# A helical minibinder against FliS: design review

A glycine sat exposed in a helix of the flagellar secretion chaperone FliS, offering bare backbone where its neighbours offered side chains. Around it lay a patch of nonpolar surface bordered by charged residues.

Target sequence: MLMNENGFNSYQNNQLEAKAASASPTELIVMLIDGFNDNLIKAKGHMANKRIYEKGEAINRCMNIVIGLDSAIDLQNGGEAAQNLAQLYTYIQSKLLEASSQNSIEVLDEIELLMNNLKEGWQGIS

Starting binder, 75 residues: SEEEIEKRELREVIGNLLGEVEEFEEAGELTEEDREFVEEIEEKVKKAKTVEELREIVVEVLRLLAALYLRRRAQ

Backbone model:
């Protein structure tokens, strides 16, 4: 893999930092959903390989992200949609606990589908 | 009071989100600028007196976390 760590990585990082700093609330939420899904994928892998501690850490990261999103519903500014978002985030929190308790990849797949649907909704209005 | 409960919950949320940022530090993914920003956030949390101030801090940490995820995906 050929990457110019000195020049190219610095240039990429500057562009990415500027994008995050100037991101609209919608863009920010999409980026956080991506982070959530990355950890969800890690949780599935750990669950499949019976790495109980690592699975718990990955699910806890998902939990922290969704609780953070719930705490920042003003960022999402939904009006009537704000109540629906709060209910969705509460449901996802409950499902994360269910998935962890049951070691259920199927429940994690359900959560991922819900978050992807939410992401598509945000991308449709951004 | 309900306000004091909400402040406590928001401080816990901020602490947990900063814990996620620390995972990026353990992976070697924080710049010195990121570390300085974390220090500023920690000072803001200590000085915060209202729910609105704490919610703004949650947004600041979420913005940092989003930047970290974006950088990680670019690698």
């Amino acid at each position: 893999m050929l990457m110019n760590e000195n020049g190219f990585n610095s240039y990429q990082n500057n562009q990415l930092e500027a994008k995050a700093a100037s991101a609209s609330p919608t863009e920010l939420i999409v980026m956080l959903i991506d982070g959530f899904n990355d950890n969800l994928i890690k949780a599935k892998g750990h669950m499949a390989n019976k790495r109980i501690y690592e699975k718990g850490e990955a699910i806890n990261r998902c939990m922290n992200i969704v609780i953070g999103l719930d705490s920042a519903i003003d960022l999402q500014n939904g009006g009537e949609a704000a109540q629906n978002l709060a209910q969705l985030y509460t449901y996802i929190q409950s499902k994360l606990l269910e998935a962890s308790s049951q070691n259920s990849i199927e429940v994690l797949d359900e959560i991922e589908l819900l978050m992807n649907n939410l992401k598509e909704g945000w991308q449709g209005i951004s | 009071s309900e306000e004091e409960i909400e402040k406590r919950e928001l401080r816990e949320v901020i602490g947990n989100l900063l814990g996620e940022v620390e995972e990026f530090e353990e992976a070697g993914e924080l710049t010195e600028e990121d570390r300085e920003f974390v220090e500023e956030i920690e000072e803001k949390v200590k000085k915060a007196k209202t729910v609105e101030e704490l919610r703004e801090i949650v947004v600041e940490v979420l913005r940092l976390l989003a930047a970290l995820y974006l950088r990680r995906r670019a690698q």

All structures and binding outcomes here were computed, not measured. The binder began with helix 3 across this patch and helix 1 beside target Arg61 and Asn64. Each mutant was made from the best binder so far, called the template, and compared with it. Residues belong to the binder unless marked as the target's.

## Helix 3 and the central patch

Incorporating phenylalanine in place of Leu62 reduced predicted affinity. Leucine had rested against target Leu32 and the exposed glycine, target Gly68. The mutant could not be placed reliably, perhaps because the ring fitted that space poorly.

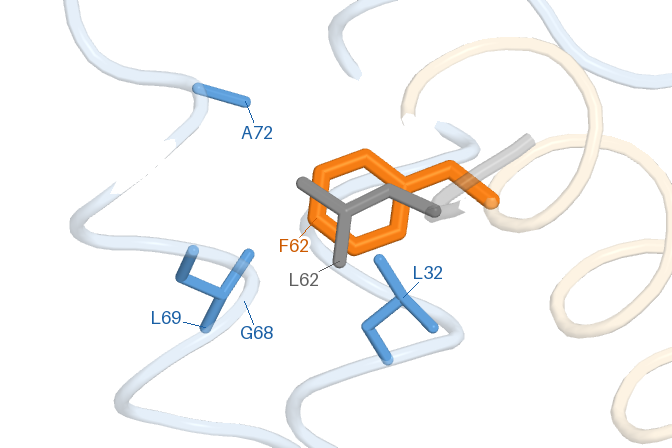
Phenylalanine in place of Leu62 near target Leu32 and Gly68, with the old side chain gray, the new one orange and target residues blue. Each close-up shows one of several predicted models, with close polar atoms joined by dashes; the text counts only contacts that most of the models share.

The mutant with leucine in place of each of Glu42, Ala67 and Tyr69 outperformed the template in modelled binding and replaced it. Ala67 had only grazed target Ala20, whereas Leu67 lay against target Leu16, Glu17 and Ala20. Leu69 still met target Gly35 but gave up tyrosine's contact with target Ile65 and hydrogen bond to target Asn39. Arg63 and Arg73 each lost a hydrogen bond to the target backbone, and position 42 made no lasting contact. Added nonpolar packing may have outweighed the losses, though no edit was isolated.

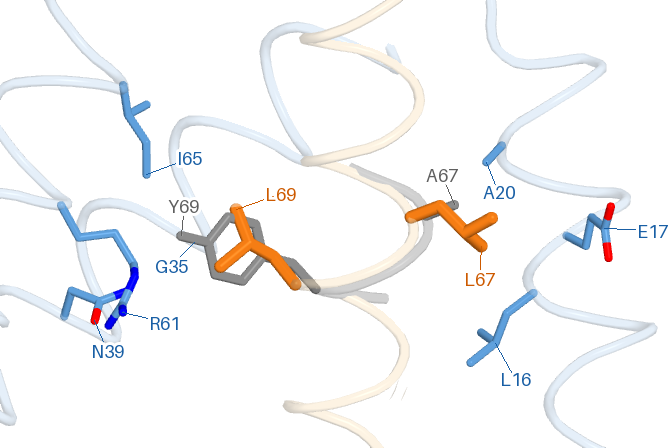
Leucine in place of Ala67 and Tyr69, with target Leu16, Ala20, Gly35 and Asn39.

Threonine in place of Leu62 was predicted to be strongly detrimental. Leucine's packing against target Leu32 and Gly68 gave way to an uncertain binding arrangement. A short, polar side chain probably could not fill the same space.

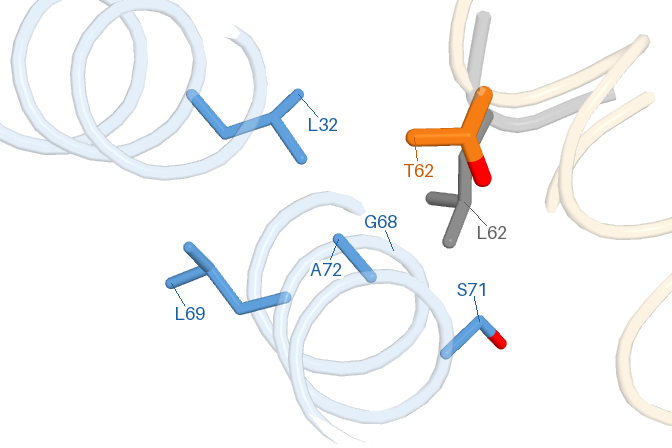
Threonine in place of Leu62, near target Leu32 and Gly68.

When valine was introduced in place of Ala66, modelled binding was greatly weakened. Alanine had nestled against target Met31 and Leu32, and the mutant had no dependable placement. The helices apparently ran too close for two extra methyl groups.

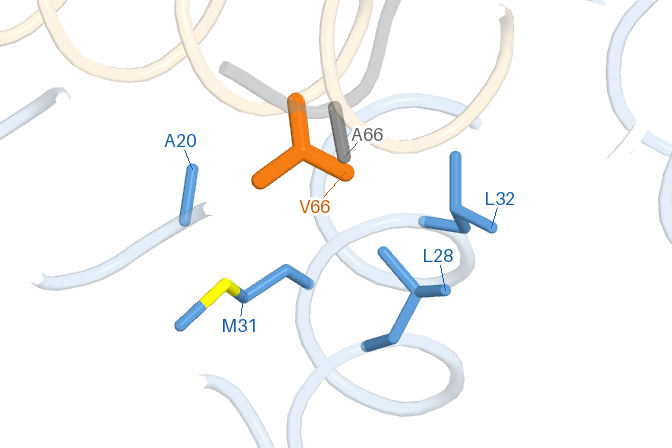
Valine in place of Ala66, facing target Met31 and Leu32.

Incorporating glutamine in place of Val58 lowered expected affinity. Valine had skimmed target Gly68 and Ser71, while glutamine packed against the serine and hydrogen-bonded to it. Val13 also reached that serine, but Ala66 lost target Leu32, suggesting that the gains came at the expense of central packing.

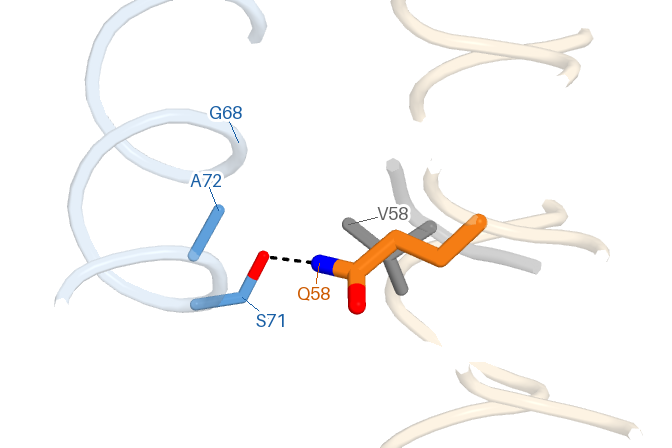
Glutamine in place of Val58, beside target Gly68 and Ser71.

The mutant with tyrosine in place of Glu23, asparagine in place of Leu62 and lysine in place of Ala66 fell far below the template in predicted binding. No convincing complex emerged. The edits removed a salt bridge to target Arg61 and put polar groups where two side chains had met target Leu32, and any of them could have contributed.

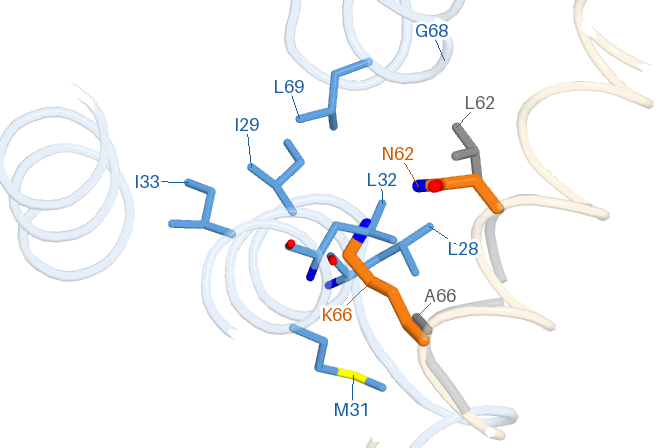
Asparagine in place of Leu62 and lysine in place of Ala66, laid onto the template's pose near target Met31, Leu32 and Gly68.

## The target Leu16 flank and the periphery

Valine in place of Leu70 was predicted to be beneficial and was carried forward. Leucine had touched target Leu16 and Met31, while valine in this model kept only the methionine. A shorter side chain may have sat more comfortably, but the contacts alone did not explain the gain.

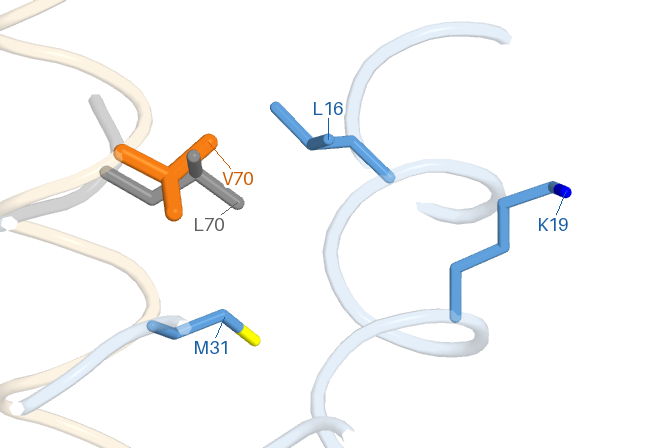
Valine in place of Leu70, near target Leu16 and Met31.

With isoleucine in place of Val59 and tryptophan in place of Leu67, computed binding was much weaker. Position 59 went from brushing target Ala72 to packing against target Leu75. Tryptophan lost leucine's hold on target Glu17 and Ala20 and only grazed target Met31. A poorly fitting ring was a plausible cause, though neither edit was tested alone.

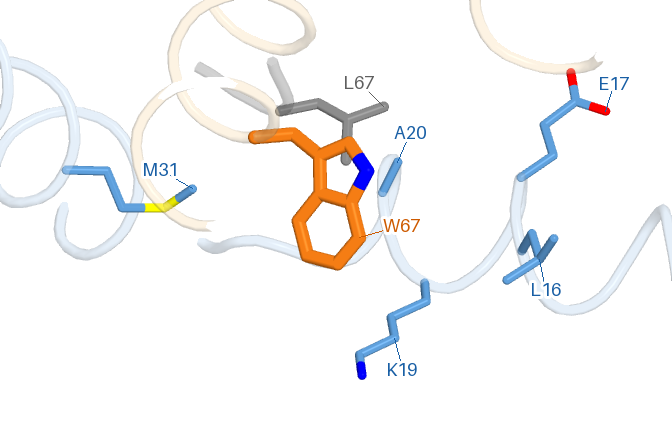
Tryptophan in place of Leu67, with target Glu17, Ala20 and Met31.

Incorporating lysine in place of Phe37 boosted predicted affinity, and the mutant became the template. Neither side chain at this helix 2 position made lasting contact with FliS, so the interface offered no direct explanation.

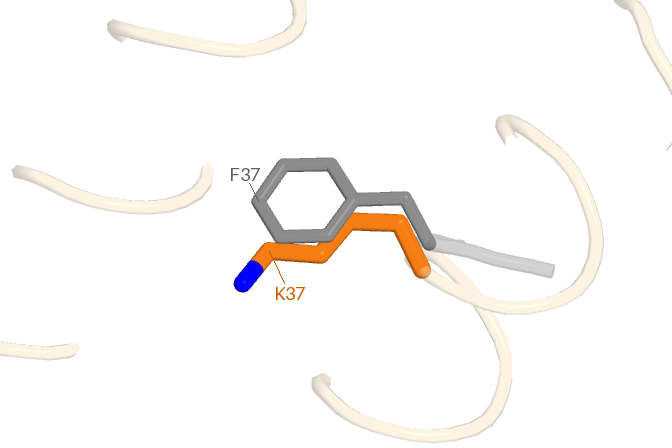
Lysine in place of Phe37, with no target residue close enough to draw.

The mutant with tyrosine in place of Glu9 paralleled the template in modelled binding and was not kept. Glutamate on helix 1 had no steady partner, and tyrosine only brushed target Ile67 and Ser71. Val59 gained contact with target Leu75, but these additions seemed too marginal to matter.

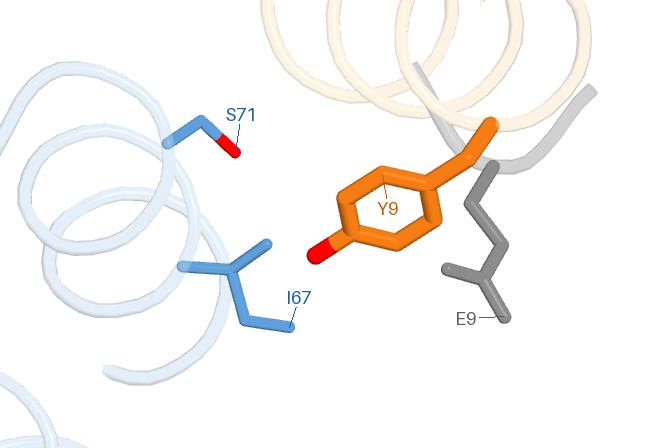
Tyrosine in place of Glu9, near target Ile67 and Ser71.

Lysine in place of both Asn16 and Glu26 earned a favorable prediction, and both edits were retained. Lys16 lightly touched target Asn64, as asparagine had, and also target Ile67, while position 26 stayed out of steady contact. Val13, Leu17 and Val59 gained packing against target Ser71, Gly68 and Leu75 respectively, and Glu23 lost its salt bridge to target Arg61. Helix 1 may have settled more snugly, through either edit or both.

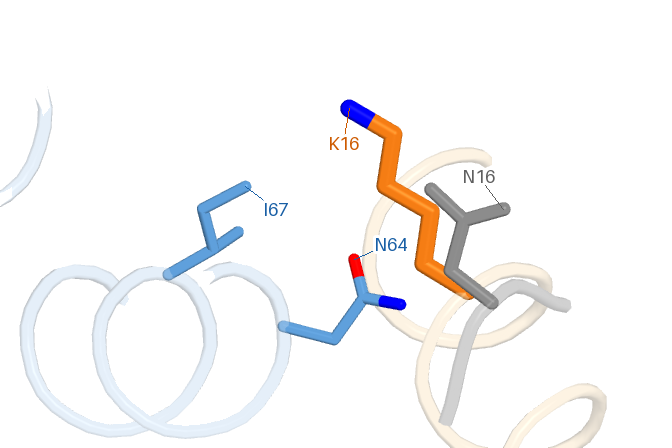
Lysine in place of Asn16, beside target Asn64 and Ile67.

## The ends of helix 3

When glycine was introduced in place of Arg71, predicted binding weakened sharply. The salt bridge to target Glu17 vanished, leaving a faint contact with target Leu16, and Arg73 came away from target Asp34. Both the lost charge pair and glycine's tendency to loosen helices may have mattered.

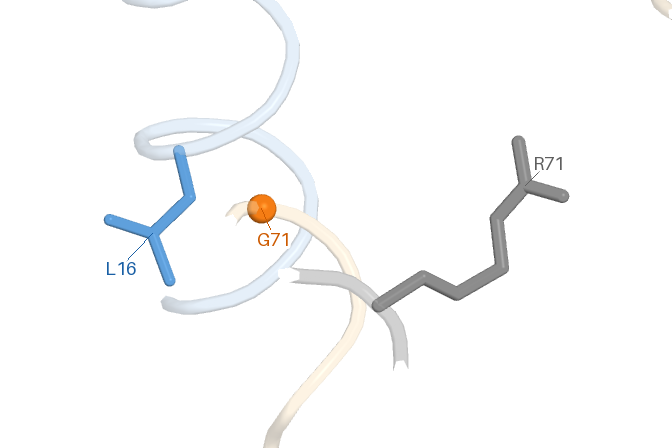
Glycine in place of Arg71 near target Leu16, with the old binder laid onto the new pose.

Incorporating leucine in place of Arg55 reduced computed affinity. Arginine had just reached target Asp74, whereas leucine skimmed target Ser71. Even a loose attraction between opposite charges may have been useful at this edge.

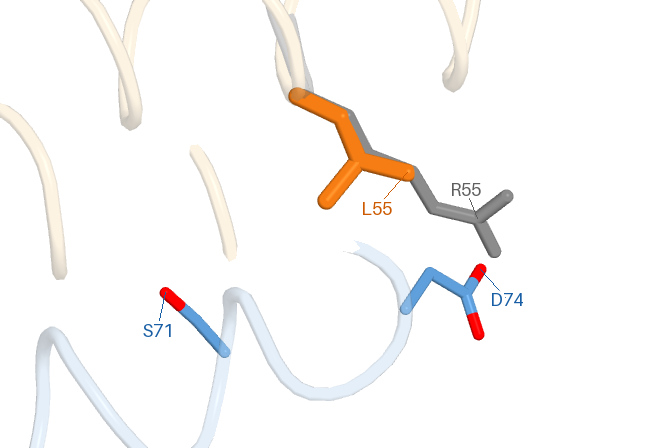
Leucine in place of Arg55, with target Ser71 and Asp74.

The mutant with alanine in place of Val70 roughly matched the template in expected binding, so valine stayed. In the current template, valine packed against target Leu16 and Met31, which alanine hardly reached. That packing apparently contributed little.

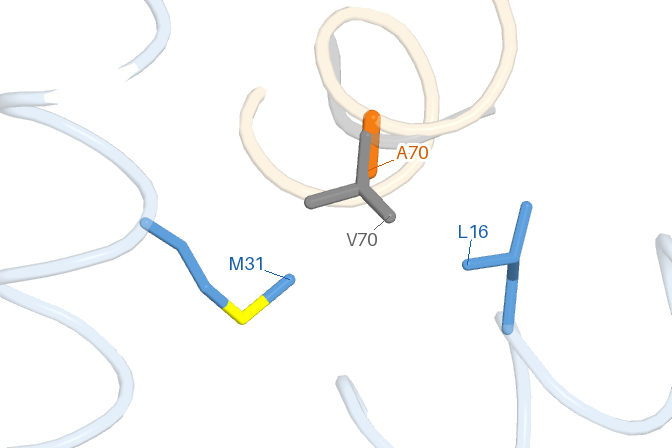
Alanine in place of Val70, near target Leu16 and Met31.

## Around target Ala20, Gly35 and Arg61

Tyrosine in place of both Glu23 and Ala66, together with histidine in place of Leu67, was predicted to be highly detrimental. Glu23 had sat near the like-charged target Glu57, Ala66 against target Met31 and Leu32, and Leu67 against target Leu16, Glu17 and Ala20. The mutant found no reliable position. Crowding at position 66 would fit the valine result, but the other edits could have shared the blame.

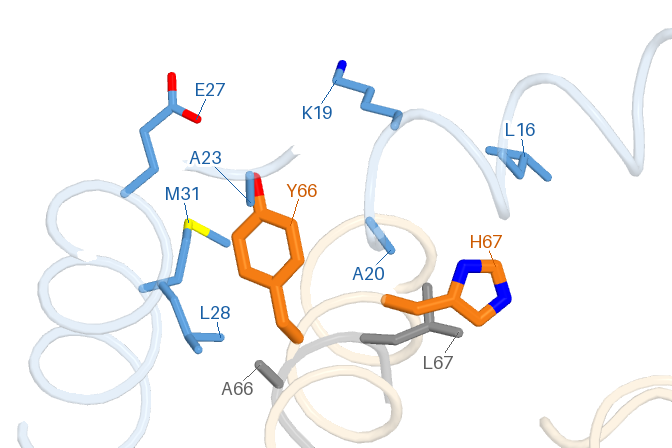
Tyrosine in place of Ala66 and histidine in place of Leu67, near target Leu16, Ala20 and Met31.

With proline in place of Glu20 and valine in place of Leu67, modelled binding dropped steeply. Proline still touched target Asn64 but lost the hydrogen bond to it and the salt bridge to target Arg61. Valine met target Ala20 and Ala21 without reaching target Leu16 or Glu17. Contacts gained by Arg63, Arg71 and Ala74 apparently could not offset these losses or a possible kink in helix 1.

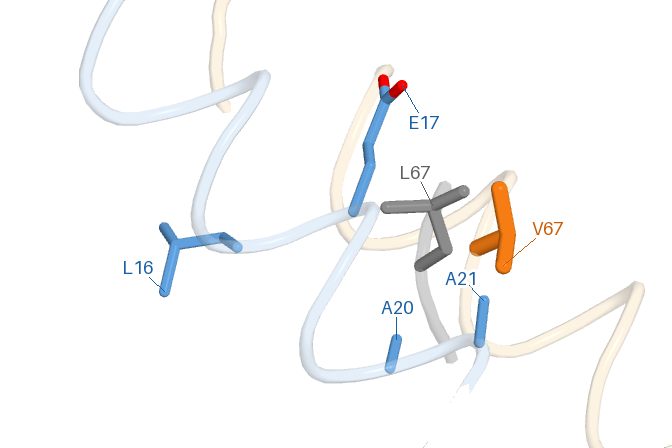
Valine in place of Leu67, with target Leu16, Glu17, Ala20 and Ala21.

Incorporating asparagine in place of Val13, tyrosine in place of Leu69 and tryptophan in place of Arg72 greatly reduced predicted affinity. Asparagine kept target Ile67 and exchanged packing against target Ser71 for a hydrogen bond. Tyrosine recovered its contacts with target Ile65 and Asn39, and tryptophan lay against target Asp38 and Lys42, where arginine had faced like charges. However, Glu20 lost its salt bridge to target Arg61, which may have outweighed the gains. The responsible edit remained unclear.

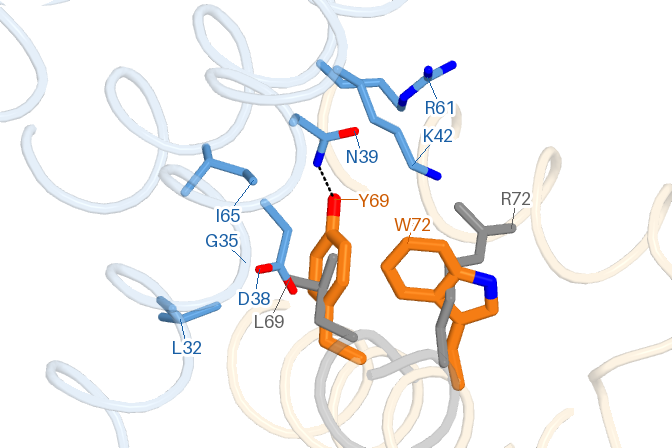
Tyrosine in place of Leu69 and tryptophan in place of Arg72, near target Asp38, Asn39, Lys42 and Ile65.

The mutant with asparagine in place of Leu69 badly underperformed the template in computed binding. Leucine had covered target Gly35, which asparagine scarcely touched. The bare surface at a glycine probably called for a longer, nonpolar partner.

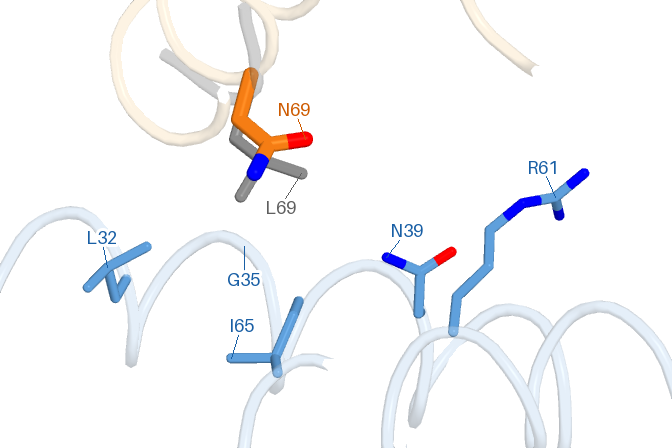
Asparagine in place of Leu69, near target Gly35 and Asn39.

Valine in place of Arg63 was predicted to be severely detrimental. Arginine had hydrogen-bonded to the backbone of target Ala20 and Ala23, where a helix gave way to a loop. Valine's side chain could not donate such bonds, and the mutant's uncertain placement suggested that they had helped anchor the binder.

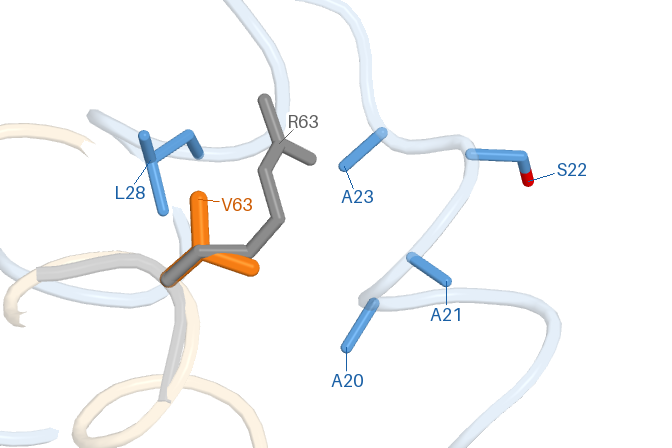
Valine in place of Arg63, laid onto the template's pose near target Ala20 and Ala23.

## The interface as a whole

The best design carried lysine in place of Asn16, Glu26 and Phe37, leucine in place of Glu42, Ala67 and Tyr69, and valine in place of Leu70. Its predicted binding was far better than the starting binder's, and its interface was modelled with confidence.

Final binder: SEEEIEKRELREVIGKLLGEVEEFEKAGELTEEDREKVEEILEKVKKAKTVEELREIVVEVLRLLALLLVRRRAQ

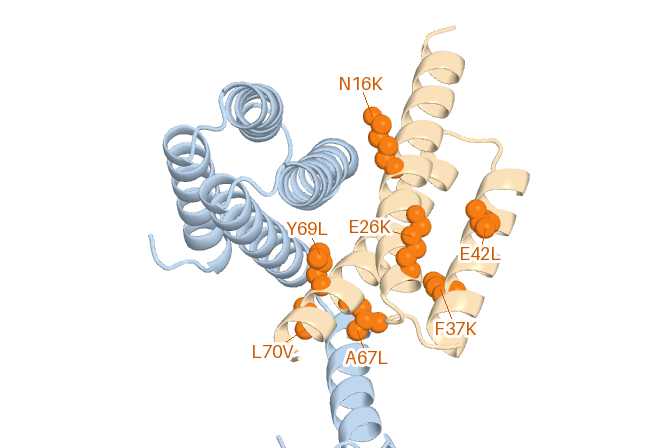
The final complex, with FliS pale blue, the binder pale orange and side chains that differ from the start as orange spheres.

The predictions favored a closely sized nonpolar face on helix 3: leucine at 62 against target Leu32 and Gly68, alanine at 66 against target Met31 and Leu32, and leucine at 69 over target Gly35. Leucine at 67 appeared to suit target Leu16 and Ala20, although it was only tested alongside other edits. Position 70 accepted valine or alanine.

Around that face, they favored arginine at 63 for the target backbone, at 71 for target Glu17 and at 55 near target Asp74. Less direct evidence supported glutamate at 20 for target Arg61 and Asn64. They argued against extra bulk at 62 or 66, short polar side chains at 62 or 69, helix-breaking residues at contact positions, and new peripheral contacts gained at the cost of central packing.